Scientist: The target is a CGNR zinc finger domain-containing protein from Glycomyces: MANVGNTRAEILARVPLALVNTFHTRRGKTCDDLTAPGQLADWLGSAATELATPLPESALRGVTEDDLRDARELRDAVRSIIAAFVDGRVPDGESRRRLNRRAAAAPGWPQLHWDRMPVREHHSDAPPLSAALAEVAGIAVDLFASEARESITACASPECIRYFAKVDPRRKWCSLECGNRARVTRHYRKHHR

The starting binder is a nanobody, numbered sequentially along its chain: QVQLQESGGGLVQAGGSLRLSCAASGSSLRINSMGWYRQAPGKQRELVAHSFSDGGTYYADSVKGRFTISRDNAKNTVYLQMNSLKPEDTAVYYCNAYLMNIFGDEYEYWGQGTQVTVSS

Predicted starting complex, target first:
């Protein structure tokens, strides 16, 4: 039976691209969604559904400026690697080393908890934020080390710098908004007099 | 879950003005972009104006210079100021919104529509 639906590319790319796309450009202006600890907490809260690392509300309330710096460094390293690969260039060694250091910073492992029913738990000796960022880095390593990396595509919308996983060959844009912008821009140019 | 509530429609004489509002409720997702469409009887729904997340806007040629779209992000509300109304502007006006999560999953929503009638 052929396996249809979610692809490995979609699964592996989901979190790394969500991180990378917190940095974007609109009409030549840089926009960064990760400039304060509260913004990182919100992002991690949304990302937690895709992570094995537990991120209780108490951990999210404790996000620090150091956590923010670490998250931004990871994001910028992953983005640099994607940009090089998409442009047909070799990624710079420093970005690769920063990714690897983050992935190694907080090793984790499964644990079995059995009260009434068996439960797989994710354990790390590191603080939850460090463990979560290391997990995100590890997912990015898995993405880049696999054929899934070949699906990573730059958005075709003018001035957009977001990336997406292109598993449908007809898809040109990172979002319906960018697709709508492209459609309305074409309509304007076609009928402008 | 998410609901768009239009208001501000009604009957107005040619040359008059109306201001449409569309408020989003029921979600913590950020509204990425919003627009207004209209559908006159016997015609297809057409795009009137669109407000993009980067602040860019679009207007159909037939309304350019007369209509202005604006947003109040604190209230999750988009407005369409409609000036110098003409009988051909008579239609049901629909709010349309796109919301997106951090993963790029997209959700499209439509309002129920509000009638605008411009008498000559």
């Amino acid at each position: 039976m052929a396996n249809v639906g979610n692809t490995r590319a979609e699964i592996l790319a989901r979190v790394p691209l969500a991180l990378v796309n917190t940095f974007h450009t609109r009409r030549g202006k840089t926009c960064d969604d990760l400039t304060a600890p509260g913004q990182l907490a919100d992002w991690l809260g949304s990302a937690a559904t895709e992570l094995a690392t537990p991120l209780p509300e108490s951990a999210l309330r404790g996000v620090t400026e150091d956590d923010l710096r670490d998250a931004r460094e990871l994001r910028d390293a992953v983005r640099s690697i994607i940009a090089a690969f998409v442009d047909g260039r070799v990624p710079d060694g420093e970005s690769r080393r920063r990714l690897n250091r983050r992935a190694a910073a907080a090793p984790g492992w499964p644990q079995l908890h059995w009260d009434r029913m068996p439960v797989r738990e994710h354990h790390s000796d590191a603080p939850p934020l460090s463990a979560a960022l290391a997990e995100v880095a590890g997912i990015a390593v898995d993405l880049f080390a696999s054929e899934a990396r070949e699906s990573i595509t730059a958005c075709a919308s003018p001035e957009c710098i977001r990336y997406f996983a292109k598993v449908d060959p007809r898809r040109k844009w990172c979002s319906l908004e960018c697709g709508n912008r492209a459609r309305v821009t074409r309509h304007y140019r076609k009928h402008h007099r | 879950q998410v609901q768009l509530q239009e208001s501000g429609g009604g009957l107005v004489q040619a040359g008059g003005s109306l201001r449409l509002s569309c408020a989003a409720s029921g979600s913590s997702l950020r509204i990425n972009s919003m627009g207004w469409y209209r559908q006159a009887p016997g015609k297809q729904r057409e795009l009137v104006a669109h407000s993009f997340s980067d602040g860019g806007t679009y207007y159909a040629d037939s309304v350019k210079g007369r209509f202005t779209i604006s947003r109040d992000n604190a209230k999750n509300t988009v407005y369409l100021q409609m000036n110098s109304l003409k009988p051909e502007d008579t239609a049901v006006y629909y709010c349309n919104a796109y919301l997106m999560n951090i993963f790029g999953d997209e959700y499209e929503y439509w309002g129920q529509g509000t009638q605008v009638t411009v008498s000559s």

What does the site look like?

Colleague: One part of the target's surface is a helical stretch carrying Leu176, Glu177, Arg181, Val184 and Tyr188, with Arg26 and Arg27 nearby. Another is a largely nonpolar patch formed by Ala18, Trp43, Ser46 and Ala47, bordered by Arg14. The structures and outcomes here are all model predictions, untested by experiment.

Scientist: Take the starting design as the baseline. What happens with Asn32Asp in CDR1, Phe52Asn and Tyr58Ile in CDR2, and Ile102Val in CDR3?

Colleague: That mutant is predicted to bind worse. In the baseline, Asn32 hydrogen-bonds to the target's Glu177, Phe52 and Tyr58 flank Val184, and Ile102 lies on the Trp43 patch. An aspartate could repel Glu177, and the other substitutions shrink contact surfaces. The mutant has no reliable placement, so these are inferences.

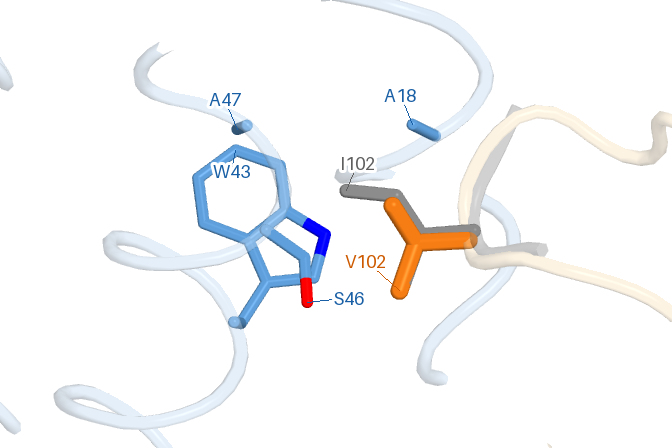
Ile102Val beside Ala18, Trp43, Ser46 and Ala47, with the old side chain gray, the new one orange and target residues blue. The close-ups each come from a single predicted structure, whose polar contacts are dashed; the text goes by what most predictions agree on, which may be fewer bonds.

Scientist: How about Ser53Phe, Asp54Asn and Tyr58Asn in CDR2, with Phe103Leu in CDR3?

Colleague: It ranks far worse, and its pose is uncertain. Ser53 hydrogen-bonds to the target's Glu177 through both backbone and side chain, and phenylalanine lacks the hydroxyl. Asn54 cannot keep the salt bridge to Arg181. Ring surface also disappears at Tyr58 and at Phe103, which touches the target's Arg14, Val15 and Glu50. Any of these could contribute.

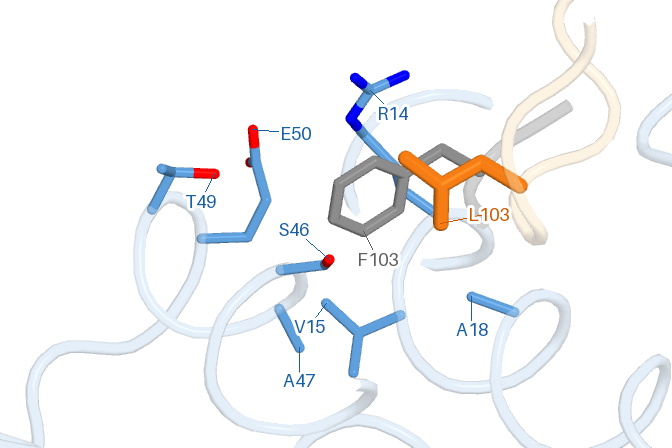
Phe103Leu, laid onto the baseline pose, near the target's Arg14, Val15, Ala18 and Glu50.

Scientist: And Asn32Arg, Asp54Gln and Ile102Phe together?

Colleague: The predicted effect is negative. The mutant changes the partner of the target's Glu177, removes the charge facing Arg181 and puts a bigger group against Trp43. With no dependable model of the complex, I can't tell which matters.

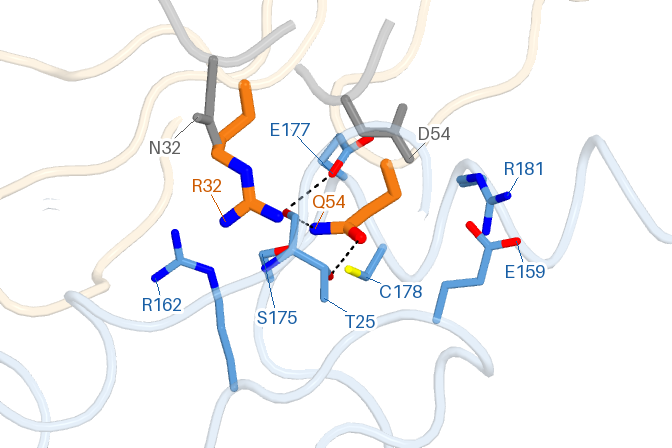
Asp54Gln and Asn32Arg with the target's Thr25, Arg162, Glu177 and Arg181.

Scientist: What if Ile102Phe comes with Asp54Phe and Tyr58His?

Colleague: That combination is expected to hurt badly. Phe54 would put a nonpolar ring where aspartate meets the target's Arg26, Arg27 and Arg181, and histidine offers less surface than tyrosine to Val184 and Tyr188. No convincing pose emerges, and the share due to Phe102 is unknown.

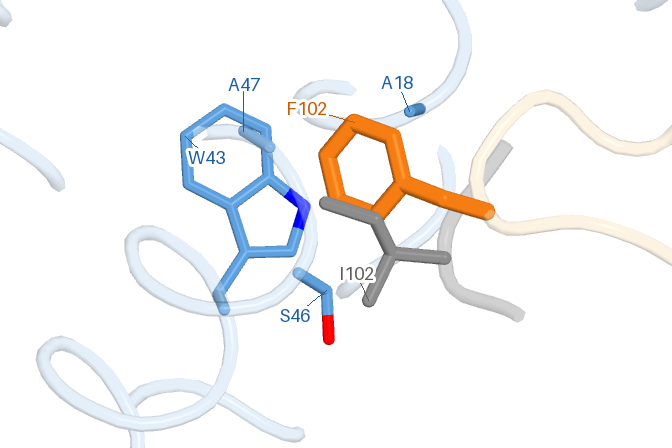
Ile102Phe against the target's Ala18, Trp43, Ser46 and Ala47.

Scientist: Next is Asp54Gln and Ile102Phe with Glu106Ser in CDR3.

Colleague: The modelled interaction gets much stronger, and this becomes the baseline. The pose shifts. Gln54 gives up the salt bridge but rests against the target's Cys160, Cys178 and Arg181, while its backbone pairs with those of Arg27 and Gly28. Phe102 covers the same patch as isoleucine, and Ser106 keeps glutamate's hydrogen bond to the Leu176 backbone. The binder's Ser53, Gly55 and Tyr98 gain contacts, while Phe103 leaves Val15 and Ala18.

Scientist: Which substitution is responsible?

Colleague: None is isolated. Gln54 and Phe102 also appear with Arg32 in a mutant that ranks worse, so context matters. Perhaps the shorter serine lets the loop settle more comfortably.

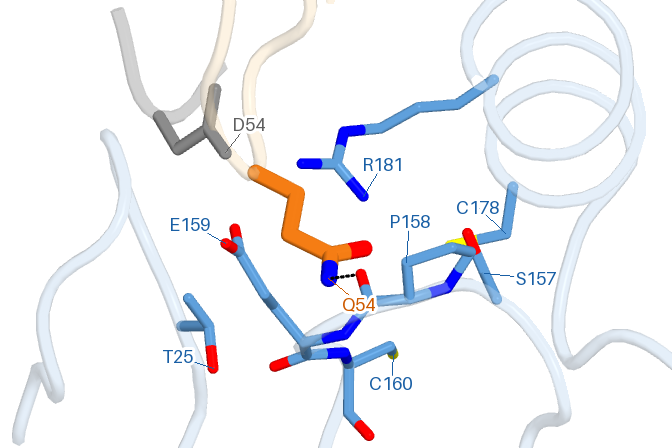
Asp54Gln among the target's Thr25, Cys160, Cys178 and Arg181.

Scientist: What does Ser106Gly do on its own?

Colleague: It is predicted to bind far worse, with no trustworthy pose. Serine sits against the target's Ser175 and Leu176 and hydrogen-bonds to the latter's backbone, as glutamate did. Glycine has no side chain to do this and makes the loop more flexible, so lost bonding, lost order or both may be the cause.

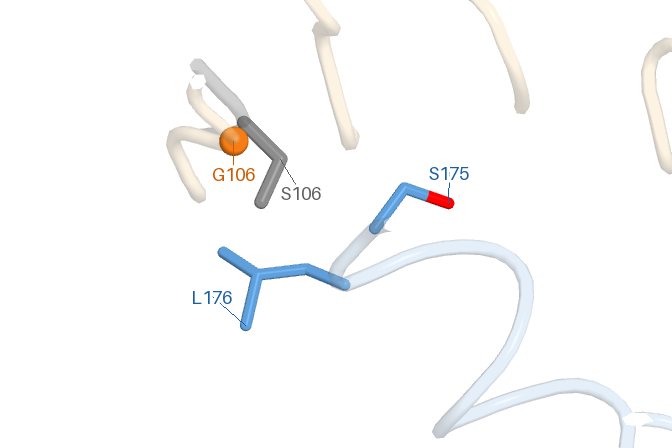
Ser106Gly next to the target's Ser175 and Leu176.

Scientist: And Gly56Asp, in CDR2?

Colleague: That is expected to help, and it joins the baseline. Glycine makes no lasting contact, whereas aspartate lies against the target's Arg181 and forms a salt bridge. Arg181 thus has an acidic partner again, which probably explains the gain. The neighbours adjust too: the Ser53 backbone switches from the target's Arg27 to Arg26, Gln54 trades its bond with Gly28 for one with Thr25, and Phe52 loses touch with Asn180.

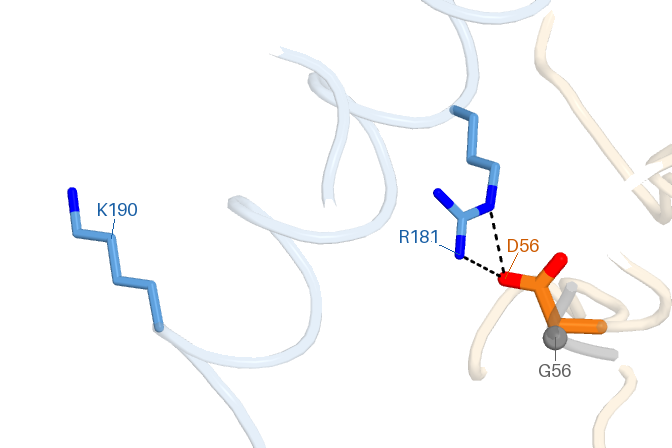
Gly56Asp with the target's Arg181 and Lys190.

Scientist: How does the mutant with Ser33His in CDR1, Asp56Glu and Phe102Met fare?

Colleague: Its predicted effect is strongly negative. Histidine may crowd the target's Glu177, which the small Ser33 touches. Glu56 keeps the charge but changes its reach toward Arg181, and Met102 replaces a rigid ring with a flexible chain on the Trp43 patch. The binder can't be placed reliably, so these remain possibilities.

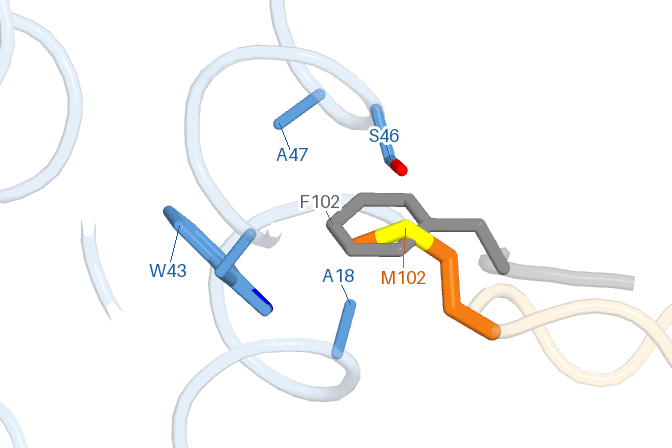
Phe102Met beside the target's Ala18, Trp43, Ser46 and Ala47.

Scientist: What about Ser33Asn, Phe52Pro, Tyr98Phe and Phe102Val?

Colleague: The modelled interaction gets much weaker, and the pose is unresolved. Proline removes the ring spanning the target's Glu177, Arg181 and Val184, and could distort CDR2. Tyr98, in CDR3, loses its hydroxyl near Leu176, Glu177 and Asn180. Asn33 adds bulk by Glu177, and Val102 offers Trp43 less surface. Their effects can't be separated.

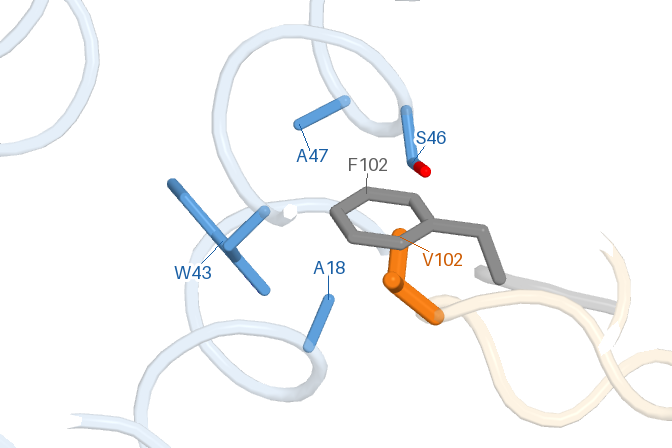
Phe102Val with the target's Ala18, Trp43, Ser46 and Ala47.

Scientist: Now Ser28Thr and Asn32Arg in CDR1, His50Val in CDR2 and Met100Ser in CDR3?

Colleague: This mutant ranks better, so all four substitutions enter the baseline. Asn32 by now only grazes the target's Glu177, while arginine lies against it, though also near the like-charged Arg162. Ser100 gives up methionine's contact with Arg162, and positions 28 and 50 have no steady target contact before or after. Phe52 regains Asn180, and Tyr58 picks up Tyr188. The contacts don't single out a cause, and Arg32's earlier appearance in a poorer mutant cautions against crediting it alone.

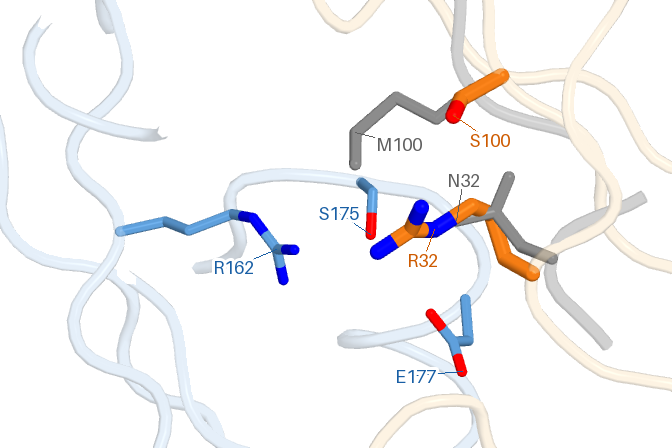
Asn32Arg and Met100Ser near the target's Arg162, Ser175 and Glu177.

Scientist: What follows from Phe52Trp, Ser53Ile and Tyr98Pro?

Colleague: They are expected to hurt a great deal. All three original residues meet the target's Glu177. Tryptophan may be too large for the space Phe52 fills, isoleucine cannot make Ser53's side-chain hydrogen bond, and proline removes the ring against Leu176 and Asn180. There is no credible pose to check this against.

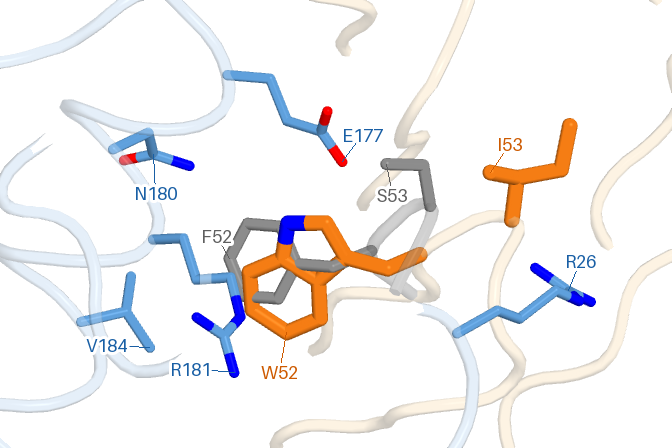
Phe52Trp and Ser53Ile, laid onto the baseline pose, with the target's Arg26, Glu177, Asn180, Arg181 and Val184.

Scientist: And Phe52Leu and Gly55Leu in CDR2, plus Ser106Tyr and Tyr107Leu in CDR3?

Colleague: That mutant is predicted to bind much worse and has no settled position. Leucine may cover the target's helix less well than Phe52. Gly55 just skims Arg26 and Arg27, but a side chain there could strain the turn. Tyrosine might not fit where Ser106 bonds to the Leu176 backbone, while Tyr107 has only a marginal contact with Leu176 to lose.

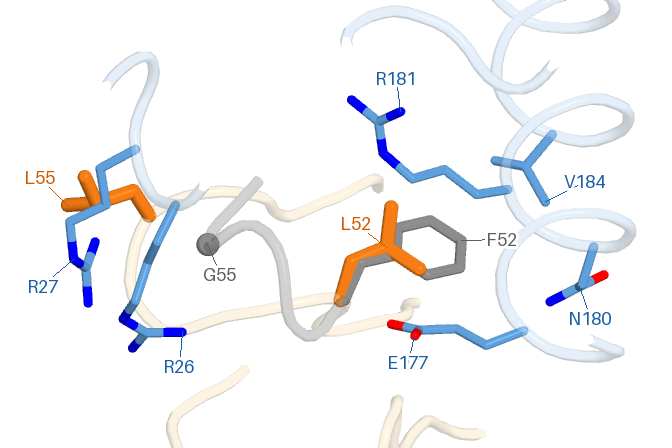
Phe52Leu and Gly55Leu, laid onto the baseline pose, near the target's Arg26, Arg27, Glu177, Arg181 and Val184.

Scientist: How do Ser33Asn, Gln54Tyr, Gly55Lys and Tyr98His compare?

Colleague: Together they rank far worse. Tyr54 replaces the amide that bonds to the target's Thr25, and Lys55 brings positive charge toward Arg26 and Arg27. Asn33 and His98 both alter the packing around Glu177. Repulsion and poor fit are plausible, but the predicted complex is too uncertain to show either.

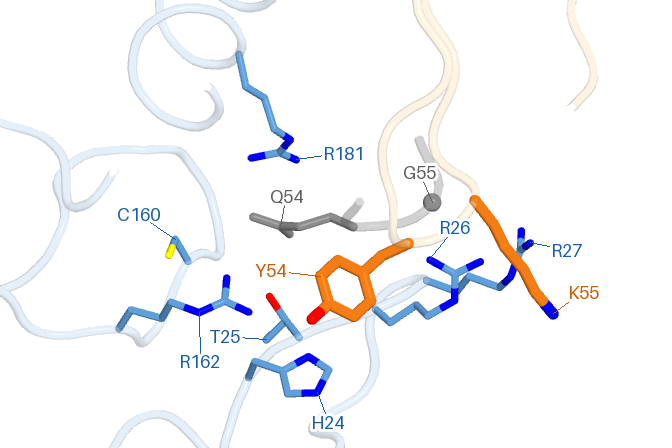
Gln54Tyr and Gly55Lys, laid onto the baseline pose, among the target's Thr25, Arg26, Arg27 and Arg181.

Scientist: What about Tyr58Arg alone?

Colleague: The modelled interaction gets weaker. Tyrosine lies against the target's Val184 and Tyr188. Arginine keeps Val184, loses Tyr188 and puts its charge near Arg181. Both the lost ring contact and the repulsion probably count.

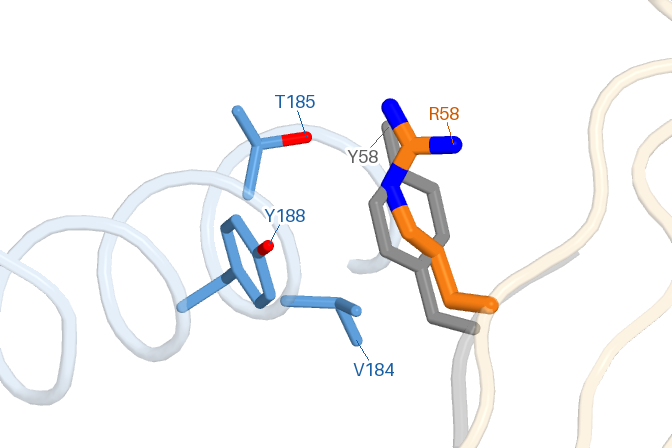
Tyr58Arg beside the target's Val184, Thr185 and Tyr188.

Scientist: And Gln54Asp, which restores the starting residue?

Colleague: The predicted effect is negative. Aspartate recovers the salt bridge with the target's Arg181 and still bonds to Arg27, and the binder's Arg32 gains a salt bridge with Glu177. But the hydrogen bond to Thr25 goes, as does Ser53's backbone bond to Arg26. With Asp56 already paired to Arg181, a second acid may add less than those bonds are worth.

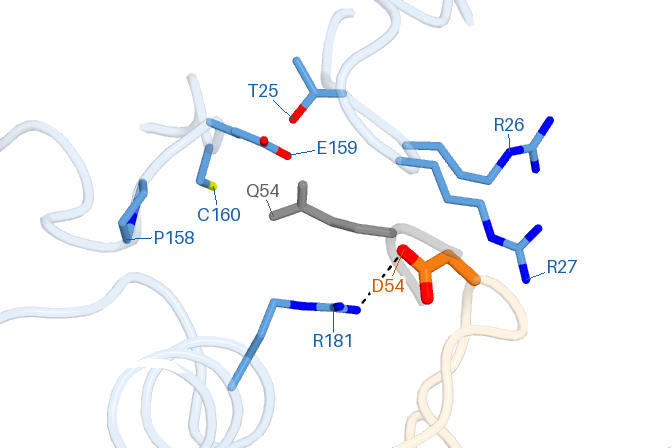
Gln54Asp with the target's Thr25, Arg26, Arg27 and Arg181.

Scientist: What does Tyr107Met do?

Colleague: It ranks about the same, so the baseline keeps tyrosine. Either side chain only brushes the target's Leu176, which suggests this position lies at the edge of the interface.

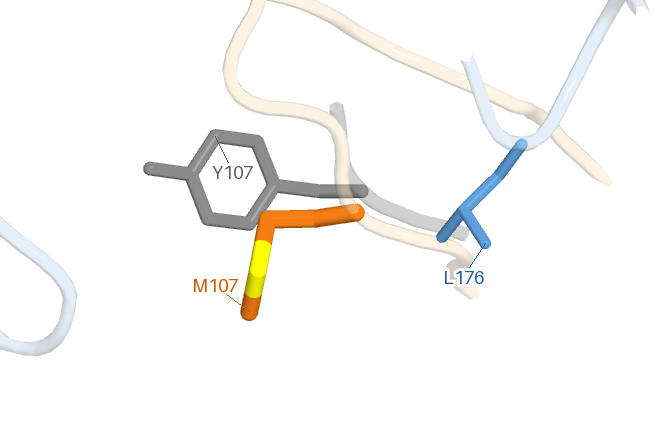
Tyr107Met near the target's Leu176.

Scientist: Which design is best overall?

Colleague: The one carrying Ser28Thr, Asn32Arg, His50Val, Asp54Gln, Gly56Asp, Met100Ser, Ile102Phe and Glu106Ser. It is predicted to bind far better than the start, with a confidently modelled interface: QVQLQESGGGLVQAGGSLRLSCAASGSTLRIRSMGWYRQAPGKQRELVAVSFSQGDTYYADSVKGRFTISRDNAKNTVYLQMNSLKPEDTAVYYCNAYLSNFFGDSYEYWGQGTQVTVSS

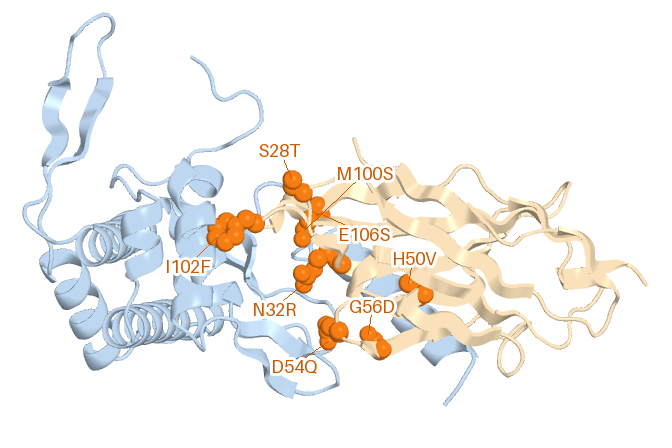
The final complex, with the target pale blue, the binder pale orange and side chains that differ from the start as orange spheres.

Scientist: So what does this target want from a binder?

Colleague: The single substitutions give the clearest guidance. The predictions favor an acid at binder position 56 facing the target's Arg181, glutamine over aspartate at 54 for bonding to Thr25, tyrosine over arginine at 58 against Val184 and Tyr188, and serine over glycine at 106 by the Leu176 backbone. Position 107 tolerates methionine.

The remaining preferences are less certain, since they rest on combined substitutions and modelled contacts. The binder's Phe52 and Tyr98 lay rings along the target's helix, and the small Ser33 and Ser53 sit by Glu177. Phe102 covers the Trp43 patch, while Phe103 and the acidic Asp105 meet Arg14. The predictions argue against positive charge near Arg181 and against stripping the side chain from 106, and more tentatively against crowding Glu177 or shrinking the aromatic contacts.